# Mutating a helical minibinder against FlgN

An asparagine, a polar side chain set among leucines, lay midway along the helical binding site on the target, the flagella synthesis protein FlgN from Enterobacterales. A 68-residue minibinder covered this site, mainly with its second and fourth helices. All structures and binding outcomes described here were computed, and none was measured in an experiment.

Target sequence: MTMPGTLDVLQQMLDTLKTLEVELENEQSLLCAGRVDAVRLQAATLEKENLLATLRHQEQHRHQTGDQAPYSEHSDLAPLWQTIMDLTQRLHDMNQHNGMLLNQHLTRNQGALDTLKSRHGQSLYGPDGQAQSGMITGRKLSI

Starting binder sequence: MSESAKEFKRYLEEAKAATDEGEIVGLIDIASEVLTPESVDELTDEEVEFIIKAMEVAVSFIKKELSR

Predicted complex (target, then binder):
């Protein structure tokens, strides 16, 4: 079995990045829809996770090929690597934006829940409330 | 009853009929957009208890998706 060369690995990485771009656009559309389609959103975030895992594996493989980024002395690799770096930055920005959108949904839903609890006198801290409120206010940085 | 409260209650009735967690999440996410303190004052204790449970489901779902 012949190991793929550097060019093949870079092309595979670019293909994965292009697929990830489509999924990030899909995720954004779902987050901006009037009613969130939770099934489709979950599918989109799982596919994103799978594509990121694929990209991490391809990056490990790239390091094993022996050629060194940014491939300045390779006229066919250097432009491809630059394209990969540019697309990577663009996808990073898209993913941060989608994280902000999802956090807006969280903030609104949490605010509504807090309003309900406050106006009906339900205590987050009662005889048993701390045990029940094992709620974790999580902050996640996607990137 | 205000229009906001009517719309909010309509989403709650749909959520009560839903058997799928994803449907509940979508309905609650939209209902949270029309919630006002005045809407909440028009709810029964039973409605409030249901909504709190349903919203905890929606919040948990969204947090899970944020963690991916």
């Amino acid at each position: 079995m012949t190991m793929p060369g550097t060019l093949d690995v870079l092309q595979q990485m670019l293909d994965t990045l292009k697929t990830l771009e489509v999924e990030l656009e899909n995720e954004q559309s779902l987050l901006c829809a009037g009613r969130v389609d939770a099934v489709r959103l979950q599918a989109a975030t799982l596919e994103k996770e799978n594509l990121l895992a694929t990209l991490r594996h391809q990056e490990q493989h790239r390091h094993q090929t022996g050629d060194q980024a940014p491939y300045s002395e390779h006229s066919d690799l250097a432009p491809l690597w630059q394209t990969i770096m540019d697309l990577t930055q663009r996808l990073h920005d898209m993913n941060q934006h989608n994280g902000m959108l999802l956090n807006q949904h969280l903030t609104r839903n949490q605010g509504a829940l807090d309003t309900l609890k406050s106006r009906h006198g339900q205590s987050l801290y009662g005889p048993d409330g701390q045990a029940q409120s094992g709620m974790i206010t999580g902050r996640k940085l996607s990137i | 009853m205000s229009e906001s409260a009517k719309e909010f209650k309509r989403y709650l009735e749909e959520a009560k009929a839903a058997t799928d967690e994803g449907e509940i999440v979508g309905l609650i996410d939209i209902a949270s957009e029309v919630l006002t303190p005045e809407s909440v004052d028009e709810l029964t204790d039973e409605e409030v208890e249901f909504i709190i449970k349903a919203m905890e489901v929606a919040v948990s779902f969204i947090k899970k998706e944020l963690s991916r």

Each mutant was compared with the working design, the best binder up to that point.

## M55L

Binder Met55, in helix 4, rested against target Ala112, Leu113 and Leu116. The binder carrying M55L was predicted to outperform the starting design by a wide margin. Leu55 kept the first two contacts and exchanged Leu116 for target Asn109. The shorter, less flexible leucine may have fitted this stretch of helix at a lower cost in side-chain freedom. M55L entered the working design.

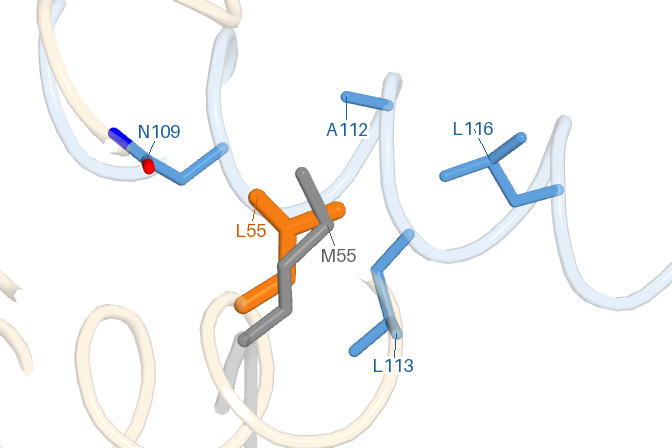
M55L near target Asn109, Ala112, Leu113 and Leu116, with the old side chain gray, the new one orange and target residues blue. Here and below, any dashes link polar atoms that lie close in one sampled model; some don't hold up in repeat predictions, and the text doesn't count them.

## A58D

Binder Ala58, in helix 4, only grazed target Asn109. A58D gave a far worse predicted binder and was discarded. The complex could not be modelled reliably, but a plausible inference is that a larger, charged group was hard to bury so close to the target.

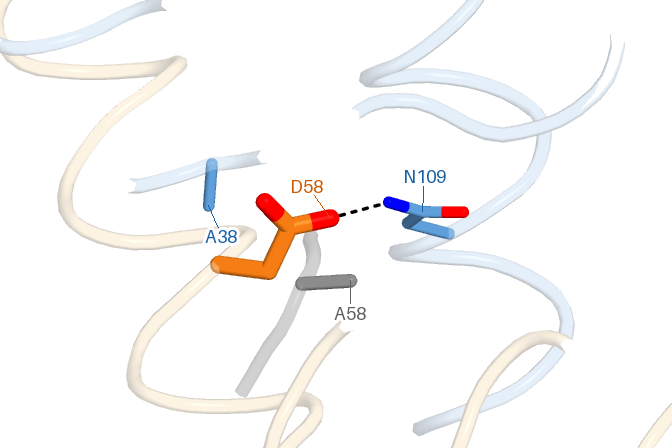
A58D with target Ala38 and Asn109.

## I30T

Binder Ile30, in helix 2, lightly touched Gly34 and Arg35 in a target loop. I30T seemed inconsequential for predicted binding and was not kept. Thr30 formed a hydrogen bond to the backbone of target Gly34, which perhaps only repaid the cost of taking water away from the two groups.

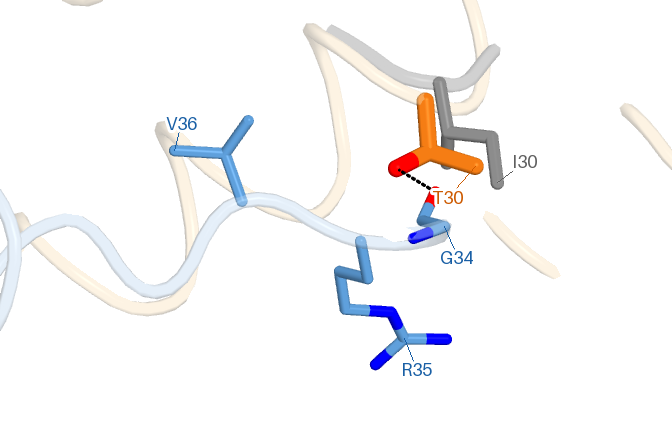
I30T beside target Gly34, Arg35 and Val36.

## I52L

Binder Ile52, in helix 4, contacted target Leu113, Leu116, Lys117 and His120. The I52L mutant was predicted to underperform the working design. Leu52 retained only Leu116 and Lys117, suggesting that isoleucine's branch near the backbone spanned this patch better. Ile52 stayed.

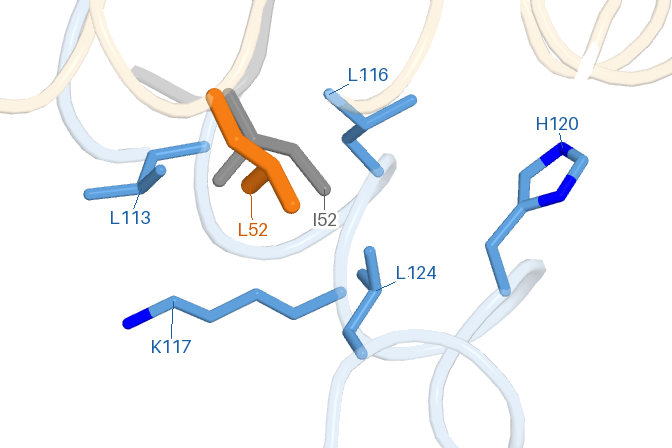
I52L among target Leu113, Leu116, Lys117 and His120.

## Y11F and D29E

Binder Tyr11, in helix 1, brushed target Arg35. Binder Asp29, in helix 2, hydrogen-bonded to target His105 and Asn109, and held Arg108 through a salt bridge and a backbone hydrogen bond. Together, Y11F and D29E made a far worse predicted binder, and neither was kept.

Phe11 had no lasting target contact. Glu29 preserved much of the polar network and reached target Val36, but its backbone bond to Arg108 was absent, as was the bond from binder Ser32 to that arginine. The longer acid may have disturbed the network, although this pair could not separate the two effects.

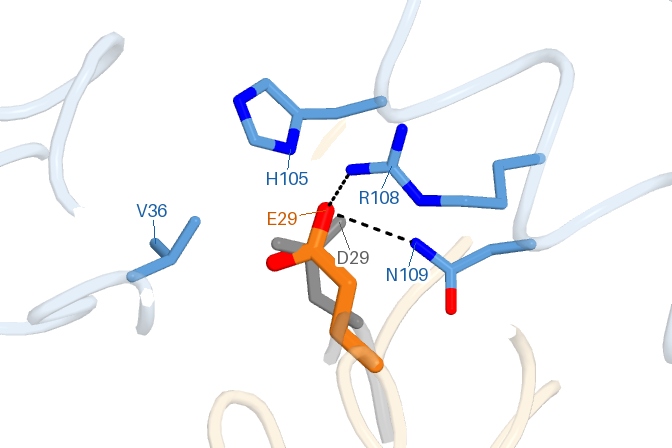
D29E with target Val36, His105, Arg108 and Asn109.

## E33D and I62H

Binder Glu33, in helix 2, lay against target Arg108, while Ile62, in helix 4, met target Leu102, His105, Leu106 and Asn109. The combination of E33D and I62H appeared unfavorable to computed binding and was dropped. Asp33 made a salt bridge to Arg108, and His62 a hydrogen bond to Asn109, while binder Ser32 lost its bond to Arg108. Placing polar histidine beside two leucines may have cost more than the new bonds returned, but either mutation could have been responsible.

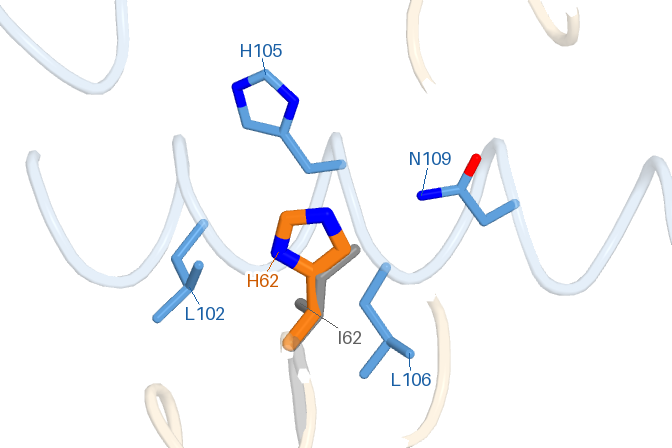
I62H among target Leu102, His105, Leu106 and Asn109.

## D29E and E65R

Binder Asp29 linked target His105, Arg108 and Asn109, and binder Glu65, late in helix 4, touched target Gln42 and hydrogen-bonded to Thr45. The mutant carrying D29E and E65R was predicted to fall far below the working design and was set aside. Glu29 lost His105 and Arg108. Arg65 gained a salt bridge to target Glu27 and a hydrogen bond to Asn95, but approached the positive charge of target Lys48. Both the thinned network and charge repulsion could have contributed.

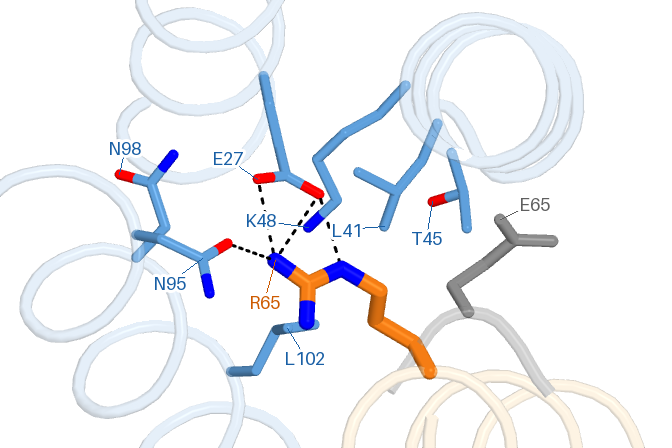
E65R with target Glu27, Thr45, Lys48, Asn95 and Leu102.

## D29E

This mutation alone added one methylene group to binder Asp29, the partner of target His105, Arg108 and Asn109. The result was a far worse predicted binder, so aspartate remained. No dependable model of the complex emerged to explain the loss. Because the charge was unchanged, side-chain length was the likely problem, and D29E could have been enough to spoil both earlier pairs containing it.

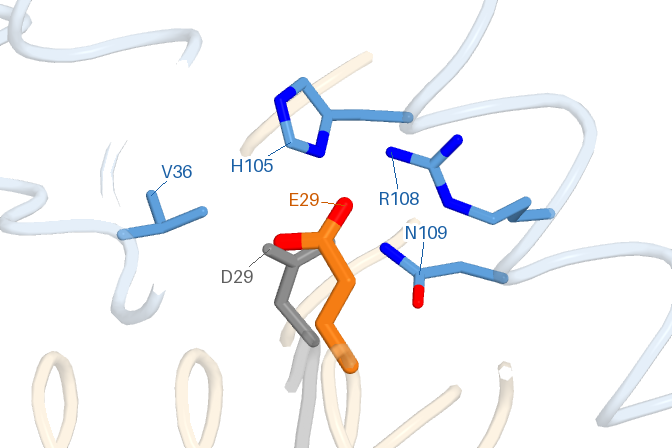
The single D29E mutation near target Val36, His105, Arg108 and Asn109.

## D29Y

D29Y put an aromatic ring in place of the same binder aspartate and its polar contacts. The mutation seemed strongly unfavorable to predicted binding and was rejected. Tyr29 leaned on target Val36 and Asn109 without any of the former hydrogen bonds or the salt bridge. Added bulk apparently could not replace a short, well-placed acid.

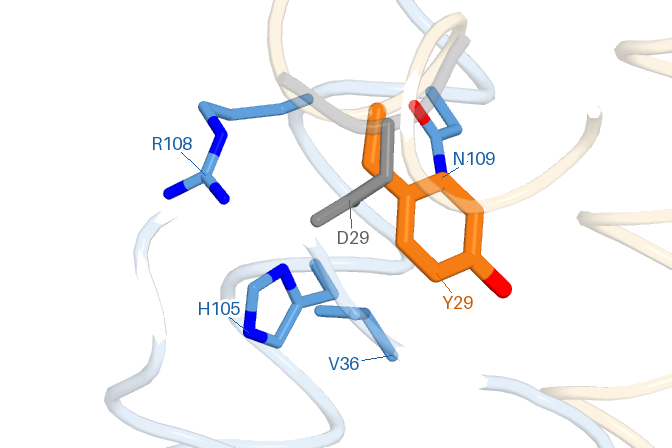
D29Y near target Val36, His105, Arg108 and Asn109.

## F61Y

Binder Phe61, in helix 4, sat against target Ala38, Leu41 and Gln42. The F61Y mutant was predicted to underperform the working design by a large margin. Tyr61 hydrogen-bonded to the backbone of Ala38 and Gln42 but lost Leu41. Backbone groups in a helix usually have partners already, so the hydroxyl may have gained little while displacing the ring. Phenylalanine was retained.

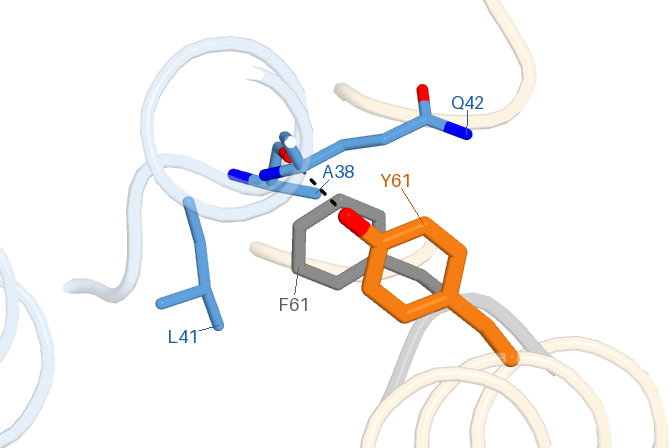
F61Y against target Ala38, Leu41 and Gln42.

## I62L

Binder Ile62 touched target Leu102, His105, Leu106 and Asn109. I62L gave a better predicted binder and joined M55L in the working design. Leu62 kept all but the Leu102 contact, and binder Leu66 lost touch with target Leu106. These contacts did not explain the gain, although leucine's greater preference for helices may have helped.

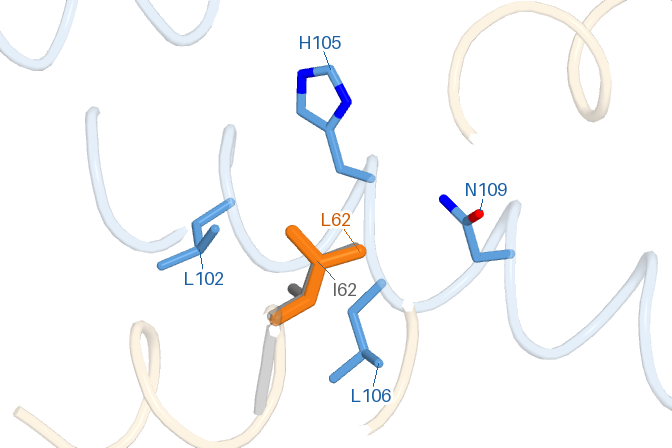
I62L with target Leu102, His105, Leu106 and Asn109.

## D41P

Binder Asp41, in helix 3, formed a salt bridge with target Arg119. D41P appeared unfavorable to modelled binding and was not adopted. Pro41 scarcely reached the arginine. The missing charge pair probably mattered, and proline, which lacks a backbone amide hydrogen, may also have strained the helix.

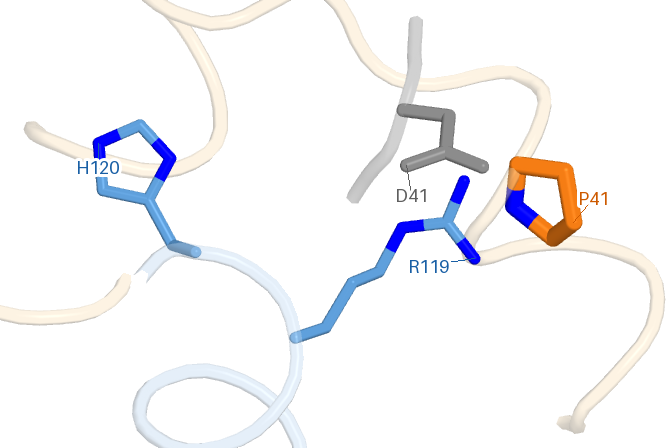
D41P beside target Arg119 and His120.

## L35F and P37V

Binder Leu35, in the loop after helix 2, contacted target Ala112, and Pro37, in helix 3, skimmed target Arg119. With L35F and P37V, the binder was predicted to do far worse than the working design, and both were discarded. Phe35 made only glancing contact with target Leu116, and Val37 had no consistent partner. The binder shifted, separating its Val25 and Leu27 from target Ala38 and Arg35, respectively. Either added bulk or the loss of proline's rigidity may have reshaped the turn.

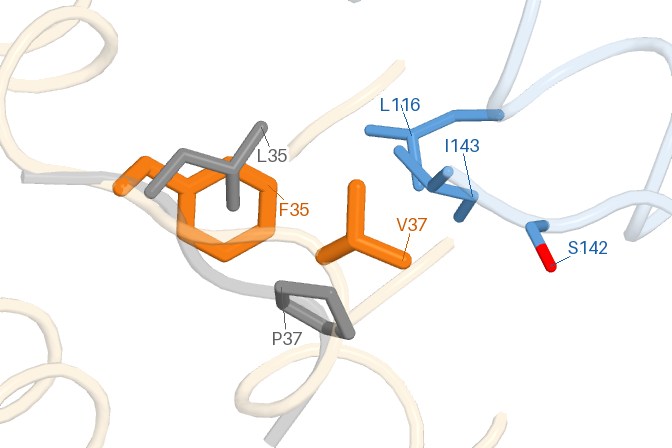
L35F and P37V near target Leu116, Ser142 and Ile143, with the old binder laid onto the new pose.

## S32H

Binder Ser32, in helix 2, touched and hydrogen-bonded to target Arg108. S32H produced a far worse predicted binder and was not kept. His32 still touched the arginine but made no hydrogen bond, and binder Glu33 lost contact with it too. The ring was probably too large to reproduce the geometry of serine's hydroxyl.

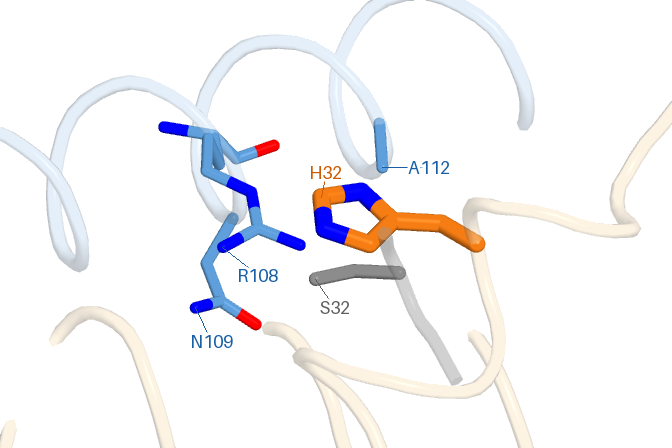
S32H with target Arg108, Asn109 and Ala112.

## D29E and I30L

These mutations changed neighbors in binder helix 2: Asp29, bonded to target His105, Arg108 and Asn109, and Ile30, which now rested on target Gly34. The pair seemed highly unfavorable to predicted binding and was dropped. Leu30 added contact with target Arg35. Glu29 kept the salt bridge to Arg108, but the backbone bond and the bond from binder Ser32 to that residue were again missing. Given its effect alone, D29E was the likelier cause.

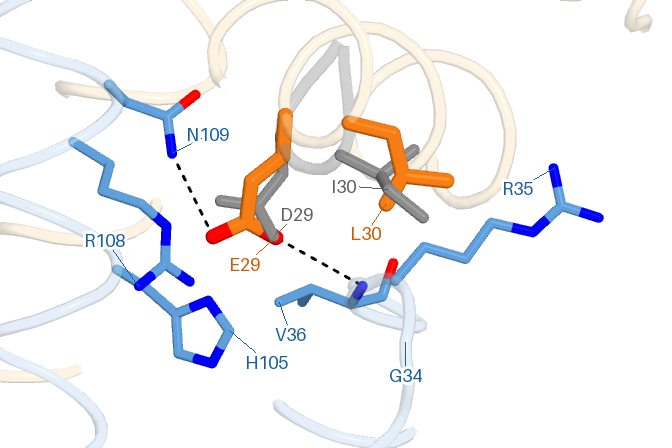
D29E and I30L near target Gly34, Arg35, His105, Arg108 and Asn109.

## L55Y

Binder Leu55 lay against target Asn109, Ala112 and Leu113. The L55Y mutant was predicted to underperform the working design, so leucine stayed. Tyr55 kept those partners and reached target Leu116, as methionine had, while binder Asp29 lost its backbone bond to target Arg108. A compact fit at position 55 apparently counted for more than reach.

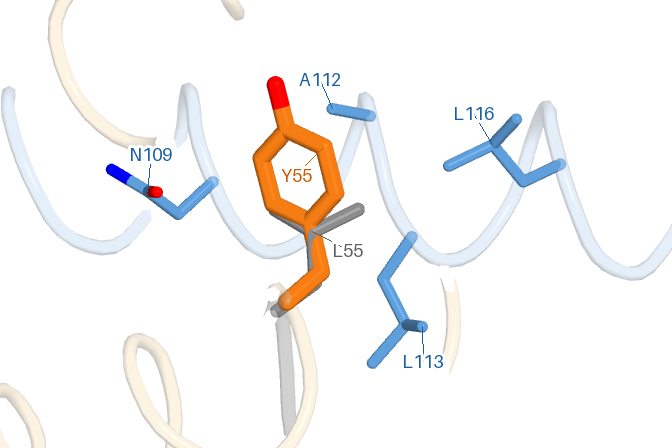
L55Y against target Asn109, Ala112, Leu113 and Leu116.

## D29E and E65R with Leu62 present

This pair recurred in a working design that now included I62L. Binder Asp29 still held its polar network, and Glu65 still met target Gln42 and Thr45. The outcome was again a far worse predicted binder, which was discarded. Glu29 bonded to target His105 and Asn109 but lost Arg108, while Arg65 bonded to target Thr45 and touched Leu102. The binder shifted and lost contacts with target Arg35 and Ala38. D29E may have sufficed for the decline, leaving the effect of E65R unresolved.

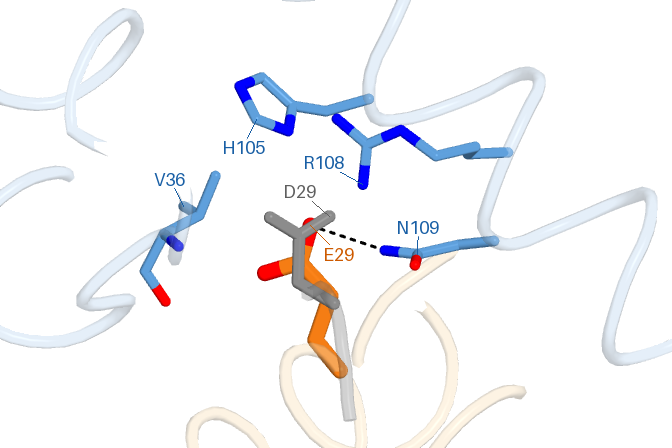
D29E alongside target Val36, His105, Arg108 and Asn109.

## L27I and I30L

In binder helix 2, Leu27 contacted target Arg35 and Ile30 contacted target Gly34. L27I and I30L together appeared favorable to predicted binding, and both entered the working design. Ile27 largely withdrew from Arg35 as Leu30 settled against it, and binder Ser32 gained contact with target Asn109. The nonpolar stem of the arginine may have been better covered from position 30, but neither mutation was tested alone, so the credit belonged to the pair.

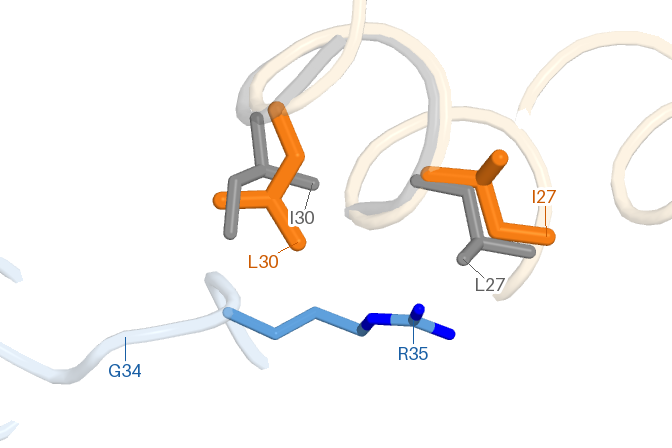
L27I and I30L beside target Gly34 and Arg35.

## G26V

Binder Gly26, in helix 2, made only faint contact with target Arg35 and Val36. The binder carrying G26V was predicted to underperform the working design, and glycine stayed. Val26 pressed against Arg35, while binder Phe61 lost target Leu41. The added side chain may have wedged the two surfaces apart.

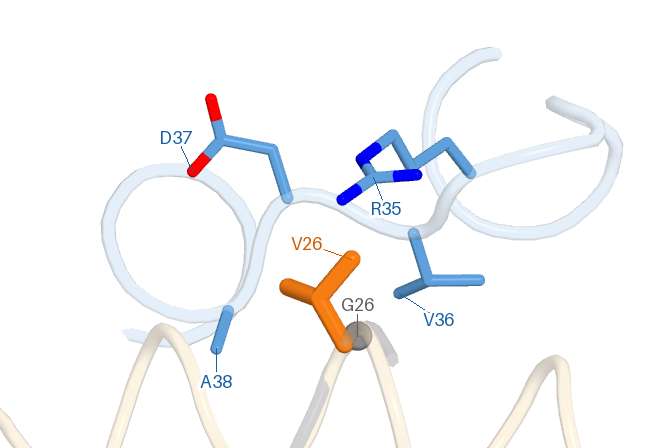
G26V near target Arg35, Val36, Asp37 and Ala38.

## The resulting design

The best design overall carried L27I, I30L, M55L and I62L. It was predicted to bind far better than the starting design, and its interface was modelled with confidence.

Final binder sequence: MSESAKEFKRYLEEAKAATDEGEIVGIIDLASEVLTPESVDELTDEEVEFIIKALEVAVSFLKKELSR

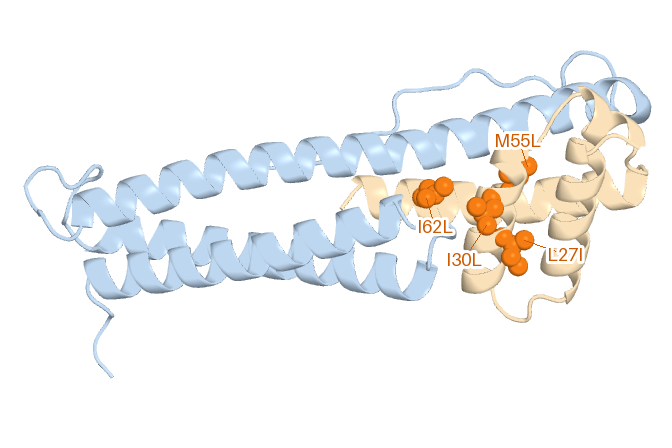
The final complex, with the target pale blue, the binder pale orange and side chains that differ from the start as orange spheres.

## What the predictions favored against FlgN

Along binder helix 4, the predictions favored nonpolar side chains of particular shapes facing the target helix from Leu102 to Leu116. Leucine was preferred at 55 and 62, but isoleucine at 52. Alanine suited position 58 far better than aspartate, and phenylalanine at 61 suited target Ala38, Leu41 and Gln42 far better than tyrosine.

In binder helix 2, they favored short polar residues: Asp29 for target His105, Arg108 and Asn109, and Ser32 for Arg108. Beside target Arg35, the preferred arrangement was binder Gly26 with Ile27 and Leu30 as a pair. In helix 3, binder Asp41 supplied an acid for target Arg119.

The changes to avoid were longer side chains at binder positions 29 and 32, added bulk at 26 and 55, and proline at 41. The combinations of L35F with P37V and of E33D with I62H were also disfavored. A new hydrogen bond was no guarantee of better predicted binding, and every gain came from exchanging nonpolar side chains for others of similar size and different shape.